A tryptophan, the only aromatic residue in the site, stands out among the aliphatic and charged side chains on this helical face of a PAC domain-containing protein from the Bacteroidota/Chlorobiota group. The binder is a nanobody of 113 residues. Every structure here is a model, and every verdict on binding is a prediction drawn from it, not a measurement.

Target sequence: MKIEISNGELVDKWTIVTIKLERIEDDAALENIRRESNLLTEGIQHLKVSNDLIGKLLEINIALWDVEDTLREMEGKQEFGEEFINTARSVYLLNDDRARIKKEINEQTNSLLVEEKSYKEYEVK

Starting nanobody: DVQLQASGGGSVQAGGSLRLSCVASQNIFSGTPMGWYRQVPGSQRERVALIMNNVTLVAGSVEGRFTISRDNAKNSIYLQMNNLKPEDSAVYYCRALKRPGYWGQGTQVTVSS

Numbering runs sequentially along each chain, with no antibody scheme. At the start, the nanobody's CDR2 lies against the target's Trp14, Thr18 and Glu22, its framework residues Tyr37 and Arg47 bond to target Glu59, and CDR1 and CDR3 meet target Ile62. Each round mutates the baseline, the best design so far.

## Round 1: position 57

Does L57F hurt or help binding to the target? It is predicted to hurt badly.

The binder's Leu57, in CDR2, rests against target Ile54. With phenylalanine there, the nanobody cannot be placed reliably, so there are no new contacts to read. A rigid ring may not fit where leucine does.

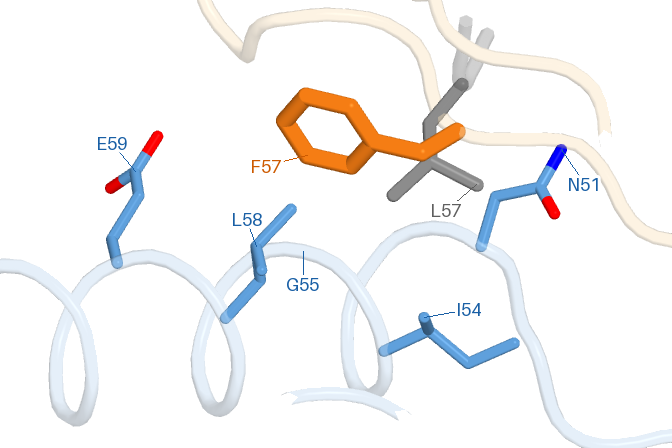
L57F near target Asn51, Ile54 and Leu58, with the old side chain gray, the new one orange and target residues blue. Each close-up shows one of several predicted models, with close polar atoms joined by dashes; the text follows the consensus of the predictions, so the two can differ.

## Round 2: positions 54 and 97

With N54F and L97K, is binding tightened or loosened? Greatly loosened, by the look of the model.

In the baseline, CDR2's Asn54 hydrogen-bonds through its backbone to target Glu22, and CDR3's Leu97 lies against target Glu59 and Ile62. The mutant docks differently, with Phe54 at target Gln45 and Lys97 grazing target Leu21 and Glu22. A charge beside the nonpolar Ile62 could be costly, but either mutation may be responsible.

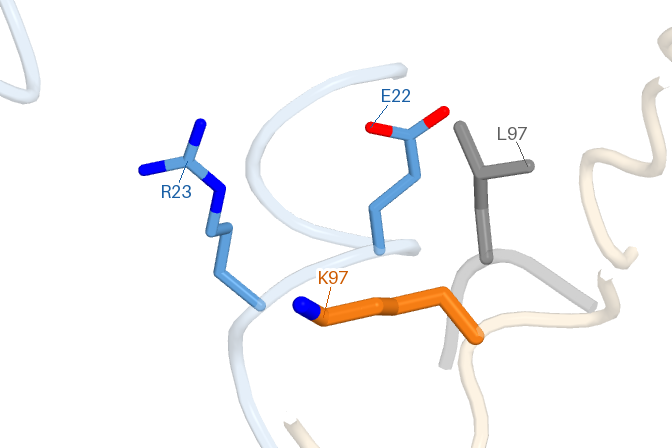
L97K with target Glu22 and Arg23, the old binder laid onto the new pose.

## Round 3: positions 54 and 97

Would N54L with L97M hurt the binder's grip? No, the pair is expected to improve it.

Leu54 keeps the backbone bond to target Glu22 and adds nonpolar contact with target Leu21, while Met97 stays against target Ile62. Elsewhere, binder Arg95 gains a salt bridge to target Glu59, and binder Arg99 a hydrogen bond to target Thr87. Covering Leu21 plausibly helps, though the credit cannot be divided. Both mutations enter the baseline.

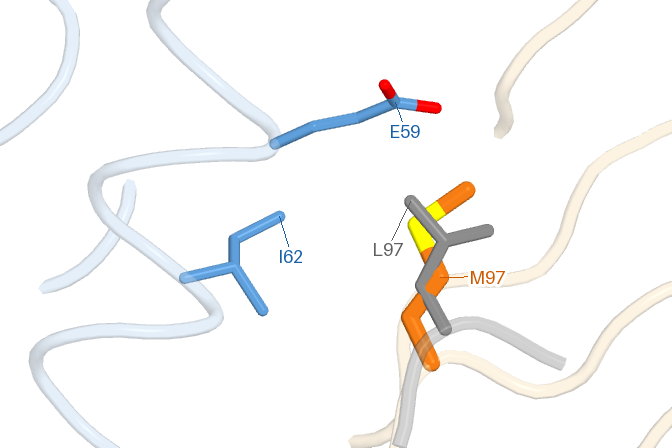
L97M beside target Glu59 and Ile62.

## Round 4: position 32

Is T32S predicted to strengthen or weaken binding? Neither; it stays about the same.

Thr32, in CDR1, has no lasting contact with the target, and serine only brushes target Glu22. The lost methyl group apparently does little here, and the baseline keeps threonine.

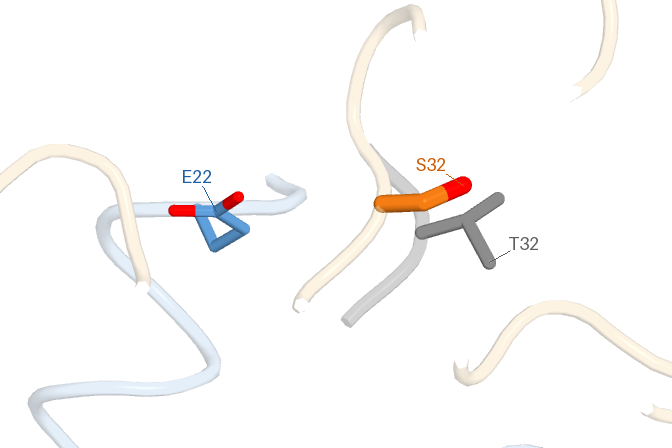
T32S near target Glu22.

## Round 5: position 31

Does G31K hurt or help binding? Neither, according to the prediction.

CDR1's Gly31 skims target Glu22 and Arg23, whereas lysine reaches target Glu25 and forms a salt bridge. An ion pair at the rim of an interface competes with water, which may be why it earns nothing. Glycine stays.

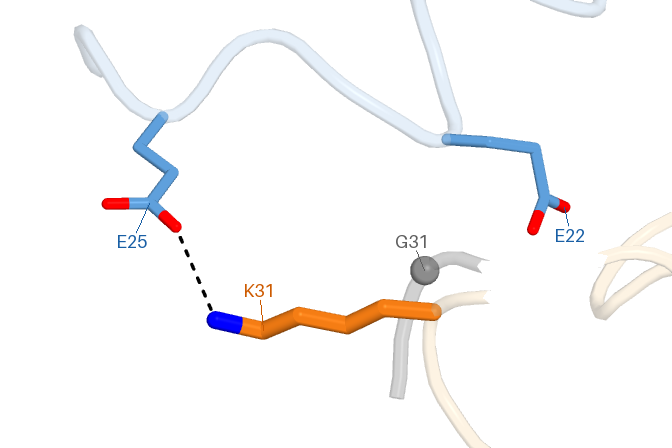
G31K with target Glu22 and Glu25.

## Round 6: position 33

With P33Y, is binding tightened or loosened? The model has it sharply loosened.

Pro33, in CDR1, sits against target Ile62. Tyrosine touches both Ile62 and target Leu58, but its neighbors suffer. Binder Met97 trades target Ile62 for Glu59, binder Met52 leaves target Ile19, and binder Arg47 no longer lies against target Glu59. The large ring seems to crowd a well-fitted patch, so proline stays.

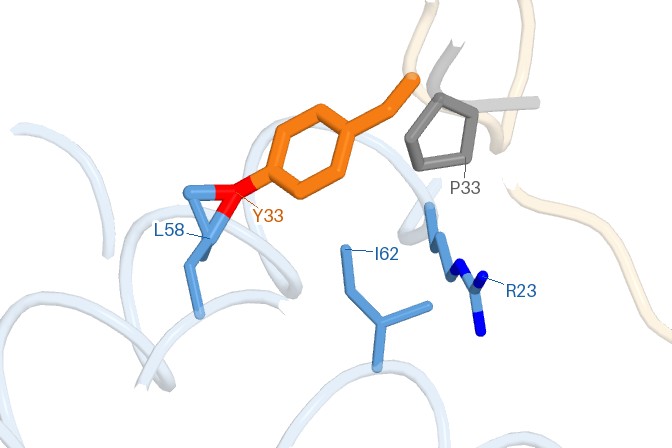
P33Y among target Arg23, Leu58 and Ile62.

## Round 7: positions 50 and 54

Would L50S with L54T hurt the grip? Yes, predicted binding is much weaker.

Both mutations put small polar residues in CDR2. Ser50 loses leucine's faint contact with target Leu58 and Glu59. Thr54 hardly reaches target Leu21 and lacks the backbone bond to target Glu22. Binder Arg47 also loses its bond to the backbone of target Asp52, although binder Arg99 gains one to target Asp66. Reduced nonpolar contact is a likely cause, and the pair is dropped.

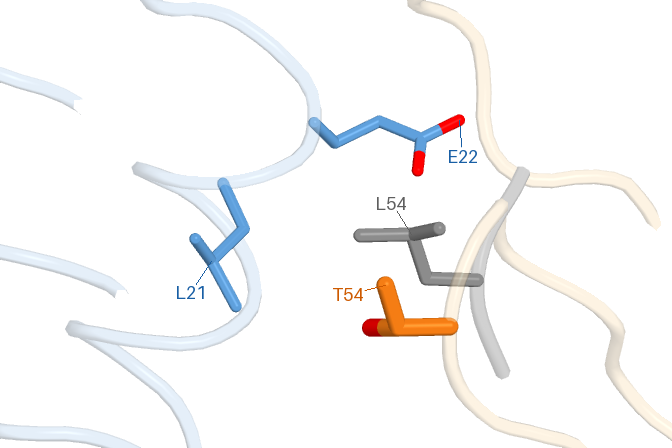
L54T beside target Leu21 and Glu22.

## Round 8: positions 33 and 53

Are P33Y and N53Y together predicted to strengthen or weaken binding? To weaken it greatly.

Tyr33 keeps proline's contact with target Ile62, spreads over target Thr18, Ile19 and Glu22, and bonds to the backbone of the first two. Binder Met52 again loses Ile19. In CDR2, Asn53 holds Glu22 by side chain and backbone, but Tyr53 keeps only the backbone bond. Since P33Y alone is so damaging, this says little about N53Y. Neither is kept.

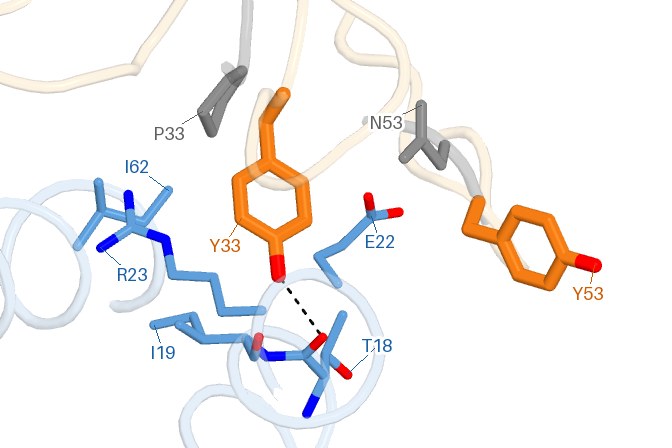
P33Y and N53Y with target Thr18, Ile19, Glu22 and Ile62.

## Round 9: position 99

Does R99K hurt or help binding? Neither, as modelled.

Arg99, in CDR3, lies along target Asp66, Val67 and Thr70 and hydrogen-bonds to target Thr87. Lysine stays by Asp66, bonds to Thr70 and forms a salt bridge with target Glu73. Either long, positive side chain seems to find partners on this acidic stretch. The baseline keeps arginine.

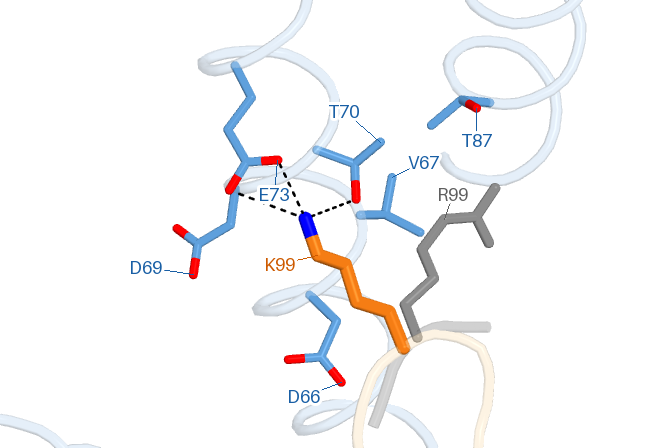
R99K with target Asp66, Thr70, Glu73 and Thr87.

## Round 10: position 54

With L54I, is binding tightened or loosened? Tightened, the prediction says.

The binder's Leu54 touches target Leu21 and bonds through its backbone to target Glu22. Isoleucine gives up that bond but contacts both Leu21 and target Thr18. Binder Gly31 gains a backbone bond to target Arg23, while binder Arg99 loses its bond to target Thr87. The isomers differ only in branching, which suggests a better fit of shape to the helix. L54I joins the baseline.

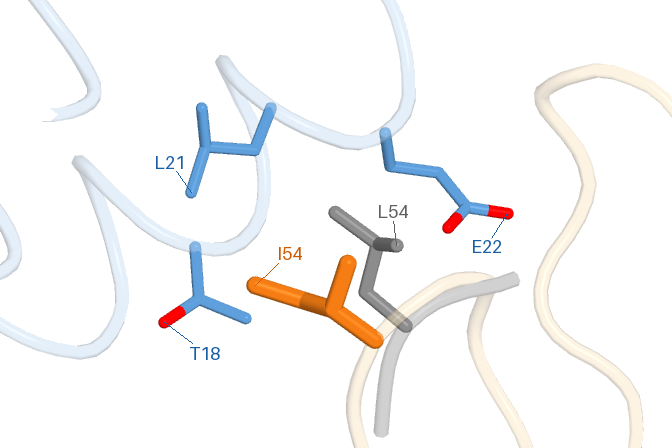
L54I against target Thr18, Leu21 and Glu22.

## Round 11: positions 50 and 53

Would L50M with N53S hurt the grip? No, binding is expected to hold steady.

Met50 settles against target Leu58, which leucine only grazes. Ser53 preserves asparagine's hydrogen bonding to target Glu22 but offers less surface to it. The changes may be individually neutral or may cancel, and the baseline is unchanged.

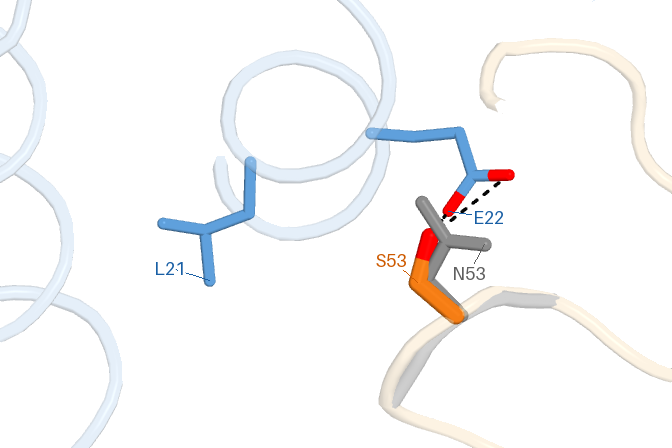
N53S near target Leu21 and Glu22.

## Round 12: positions 32 and 57

Is the T32Y and L57S variant predicted to strengthen or weaken binding? To weaken it by a wide margin.

Binder position 32 swaps a light touch on target Glu22 for one on target Arg34. Ser57 loses leucine's hold on target Ile54 and merely brushes target Gly55. The nanobody shifts, parting its Gly31, Ile54 and Val55 from the target's Arg23, Leu21 and Thr18, respectively. Losing a nonpolar anchor could explain this, but the tyrosine may contribute. Both are discarded.

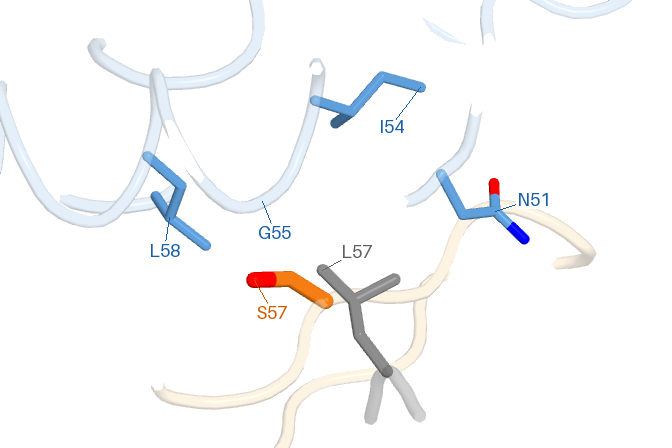
L57S near target Asn51, Ile54 and Gly55.

## Round 13: positions 31 and 95

Do G31N and R95N together hurt or help binding? They are predicted to hurt.

Asn31 loses glycine's backbone bond to target Arg23, leaving faint contact with it and target Glu22. In CDR3, the short, neutral Asn95 cannot replace arginine's salt bridge to target Glu59. Binder Met52 gains contact with target Ile62, apparently too little to compensate. The salt bridge is a plausible culprit, though not isolated here. The baseline stands.

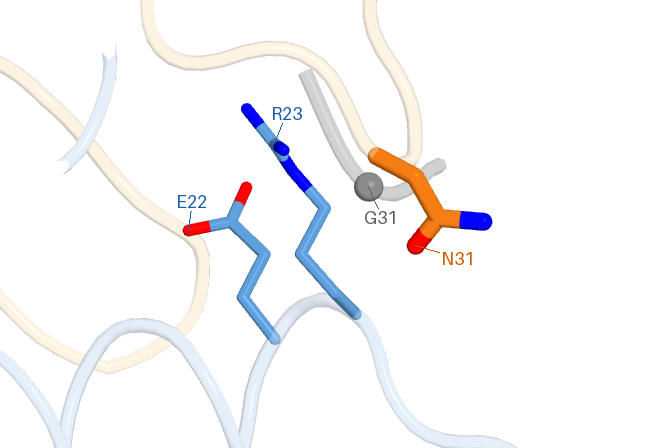
G31N beside target Glu22 and Arg23.

## Round 14: positions 31 and 57

With G31H and L57T, is binding tightened or loosened? Loosened, going by the model.

His31 trades the bond to target Arg23 for one to target Glu22, and touches target Leu21. Thr57 leaves target Ile54 to bond with target Asn51. The nanobody slides, bringing its Thr32 onto Glu22 and moving its Pro33 from target Ile62 to Thr18. Binder Met52 and Arg47 lose packing against target Ile19 and Glu59. The new polar bonds seem a poor exchange for the original fit, and neither mutation is kept.

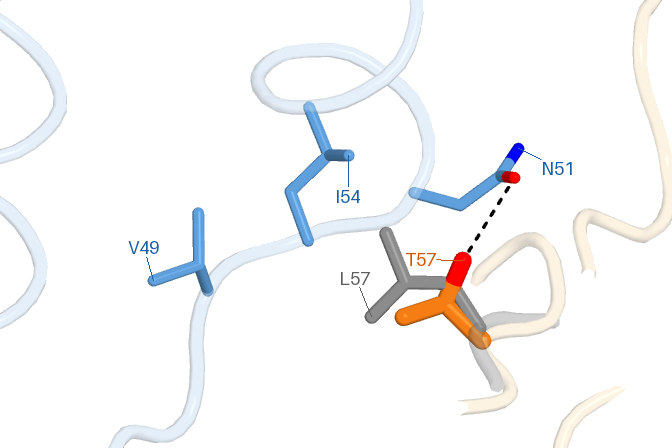
L57T with target Val49, Asn51 and Ile54, the old binder laid onto the new pose.

## Round 15: positions 31 and 33

Would G31D with P33Y hurt the grip? Yes, severely, by prediction.

In the baseline, Gly31 bonds to target Arg23 and Pro33 touches target Ile62, but the mutant has no trustworthy binding position. Aspartate might be repelled by target Glu22 and Glu25, although P33Y is harmful enough without it. The pair is dropped.

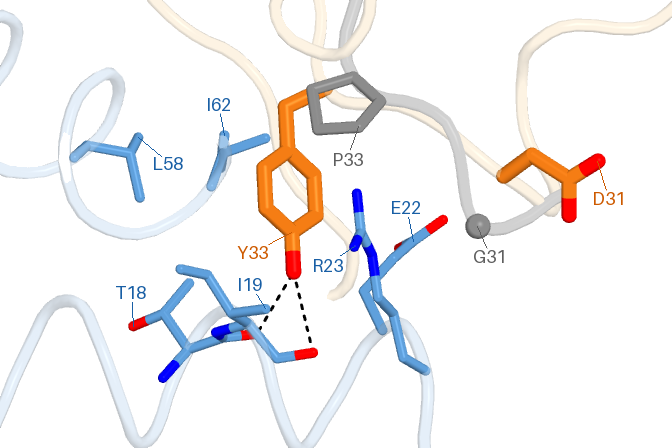
P33Y and G31D near target Ile19, Glu22, Arg23 and Ile62.

## Round 16: position 31

On the present baseline, is G31K predicted to strengthen or weaken binding? Neither; it again stays about the same.

Lys31 gives up glycine's backbone bond to target Arg23 and only skims target Glu22, Arg23 and Glu25. Binder Arg99 regains its bond to target Thr87. The Arg23 bond thus looks dispensable, which hints that the partner mutations matter in rounds 13 and 14. Glycine remains.

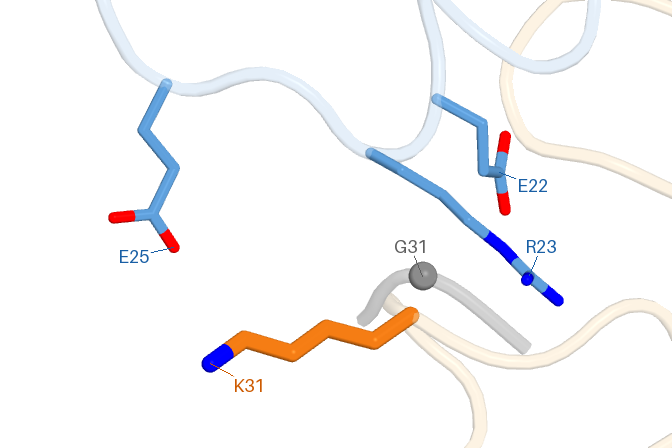
G31K with target Glu22, Arg23 and Glu25.

## Round 17: position 53

Does N53K hurt or help binding? It is predicted to help.

Like asparagine, Lys53 lies against target Glu22 and bonds to it through its own backbone, but its side chain now bonds to that residue's main chain. Binder Leu57 gains contact with target Asn51, while binder Val55 leaves target Thr18. A positive charge may suit this acidic neighborhood, but Lys53 forms no salt bridge, and the contacts do not fully explain the gain. N53K is kept.

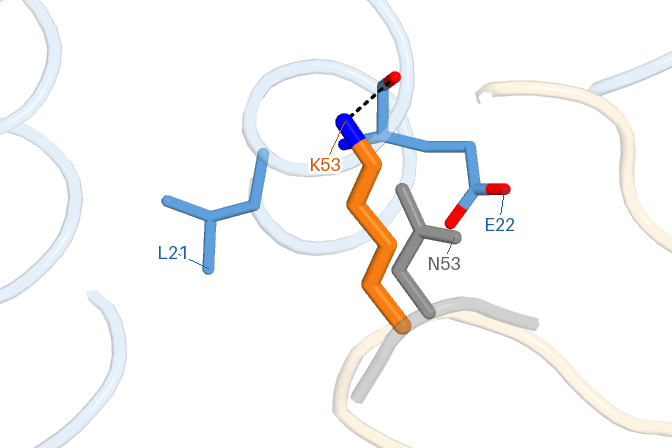
N53K beside target Leu21 and Glu22.

## What the target wants

The best design carries N53K, N54I and L97M relative to the start, and its predicted binding is far stronger, with a confidently modelled interface.

Final nanobody: DVQLQASGGGSVQAGGSLRLSCVASQNIFSGTPMGWYRQVPGSQRERVALIMKIVTLVAGSVEGRFTISRDNAKNSIYLQMNNLKPEDSAVYYCRAMKRPGYWGQGTQVTVSS

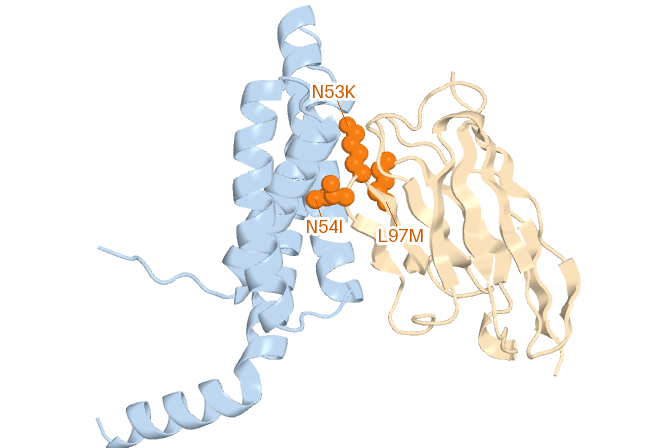
The final complex, with the target pale blue, the binder pale orange and side chains that differ from the start as orange spheres.

The predictions favor well-fitted nonpolar side chains along the helices: binder Ile54 against target Thr18 and Leu21, Leu57 against target Ile54, and Pro33 and Met97 against target Ile62. Binder Met52 spans the target from Thr18 to Ile62, and Val55 meets target Trp14, though neither is tested by mutation.

They also favor positive and hydrogen-bonding groups at the target's acidic residues. Binder Lys53 holds target Glu22, while Tyr37, Arg47 and Arg95 converge on target Glu59. Arginine or lysine serves at binder position 99, near target Asp66 and Glu73. The backbone of binder Val58 and Gly60 bonds to target Asn51 and Asp52.

Lysine at binder position 31 and serine at 32 bring no predicted benefit. The models argue most clearly against tyrosine at 33 and phenylalanine at 57. On the weaker evidence of paired mutations, they also disfavor small polar residues at 50, 54 or 57, phenylalanine at 54, lysine at 97 and the loss of Arg95.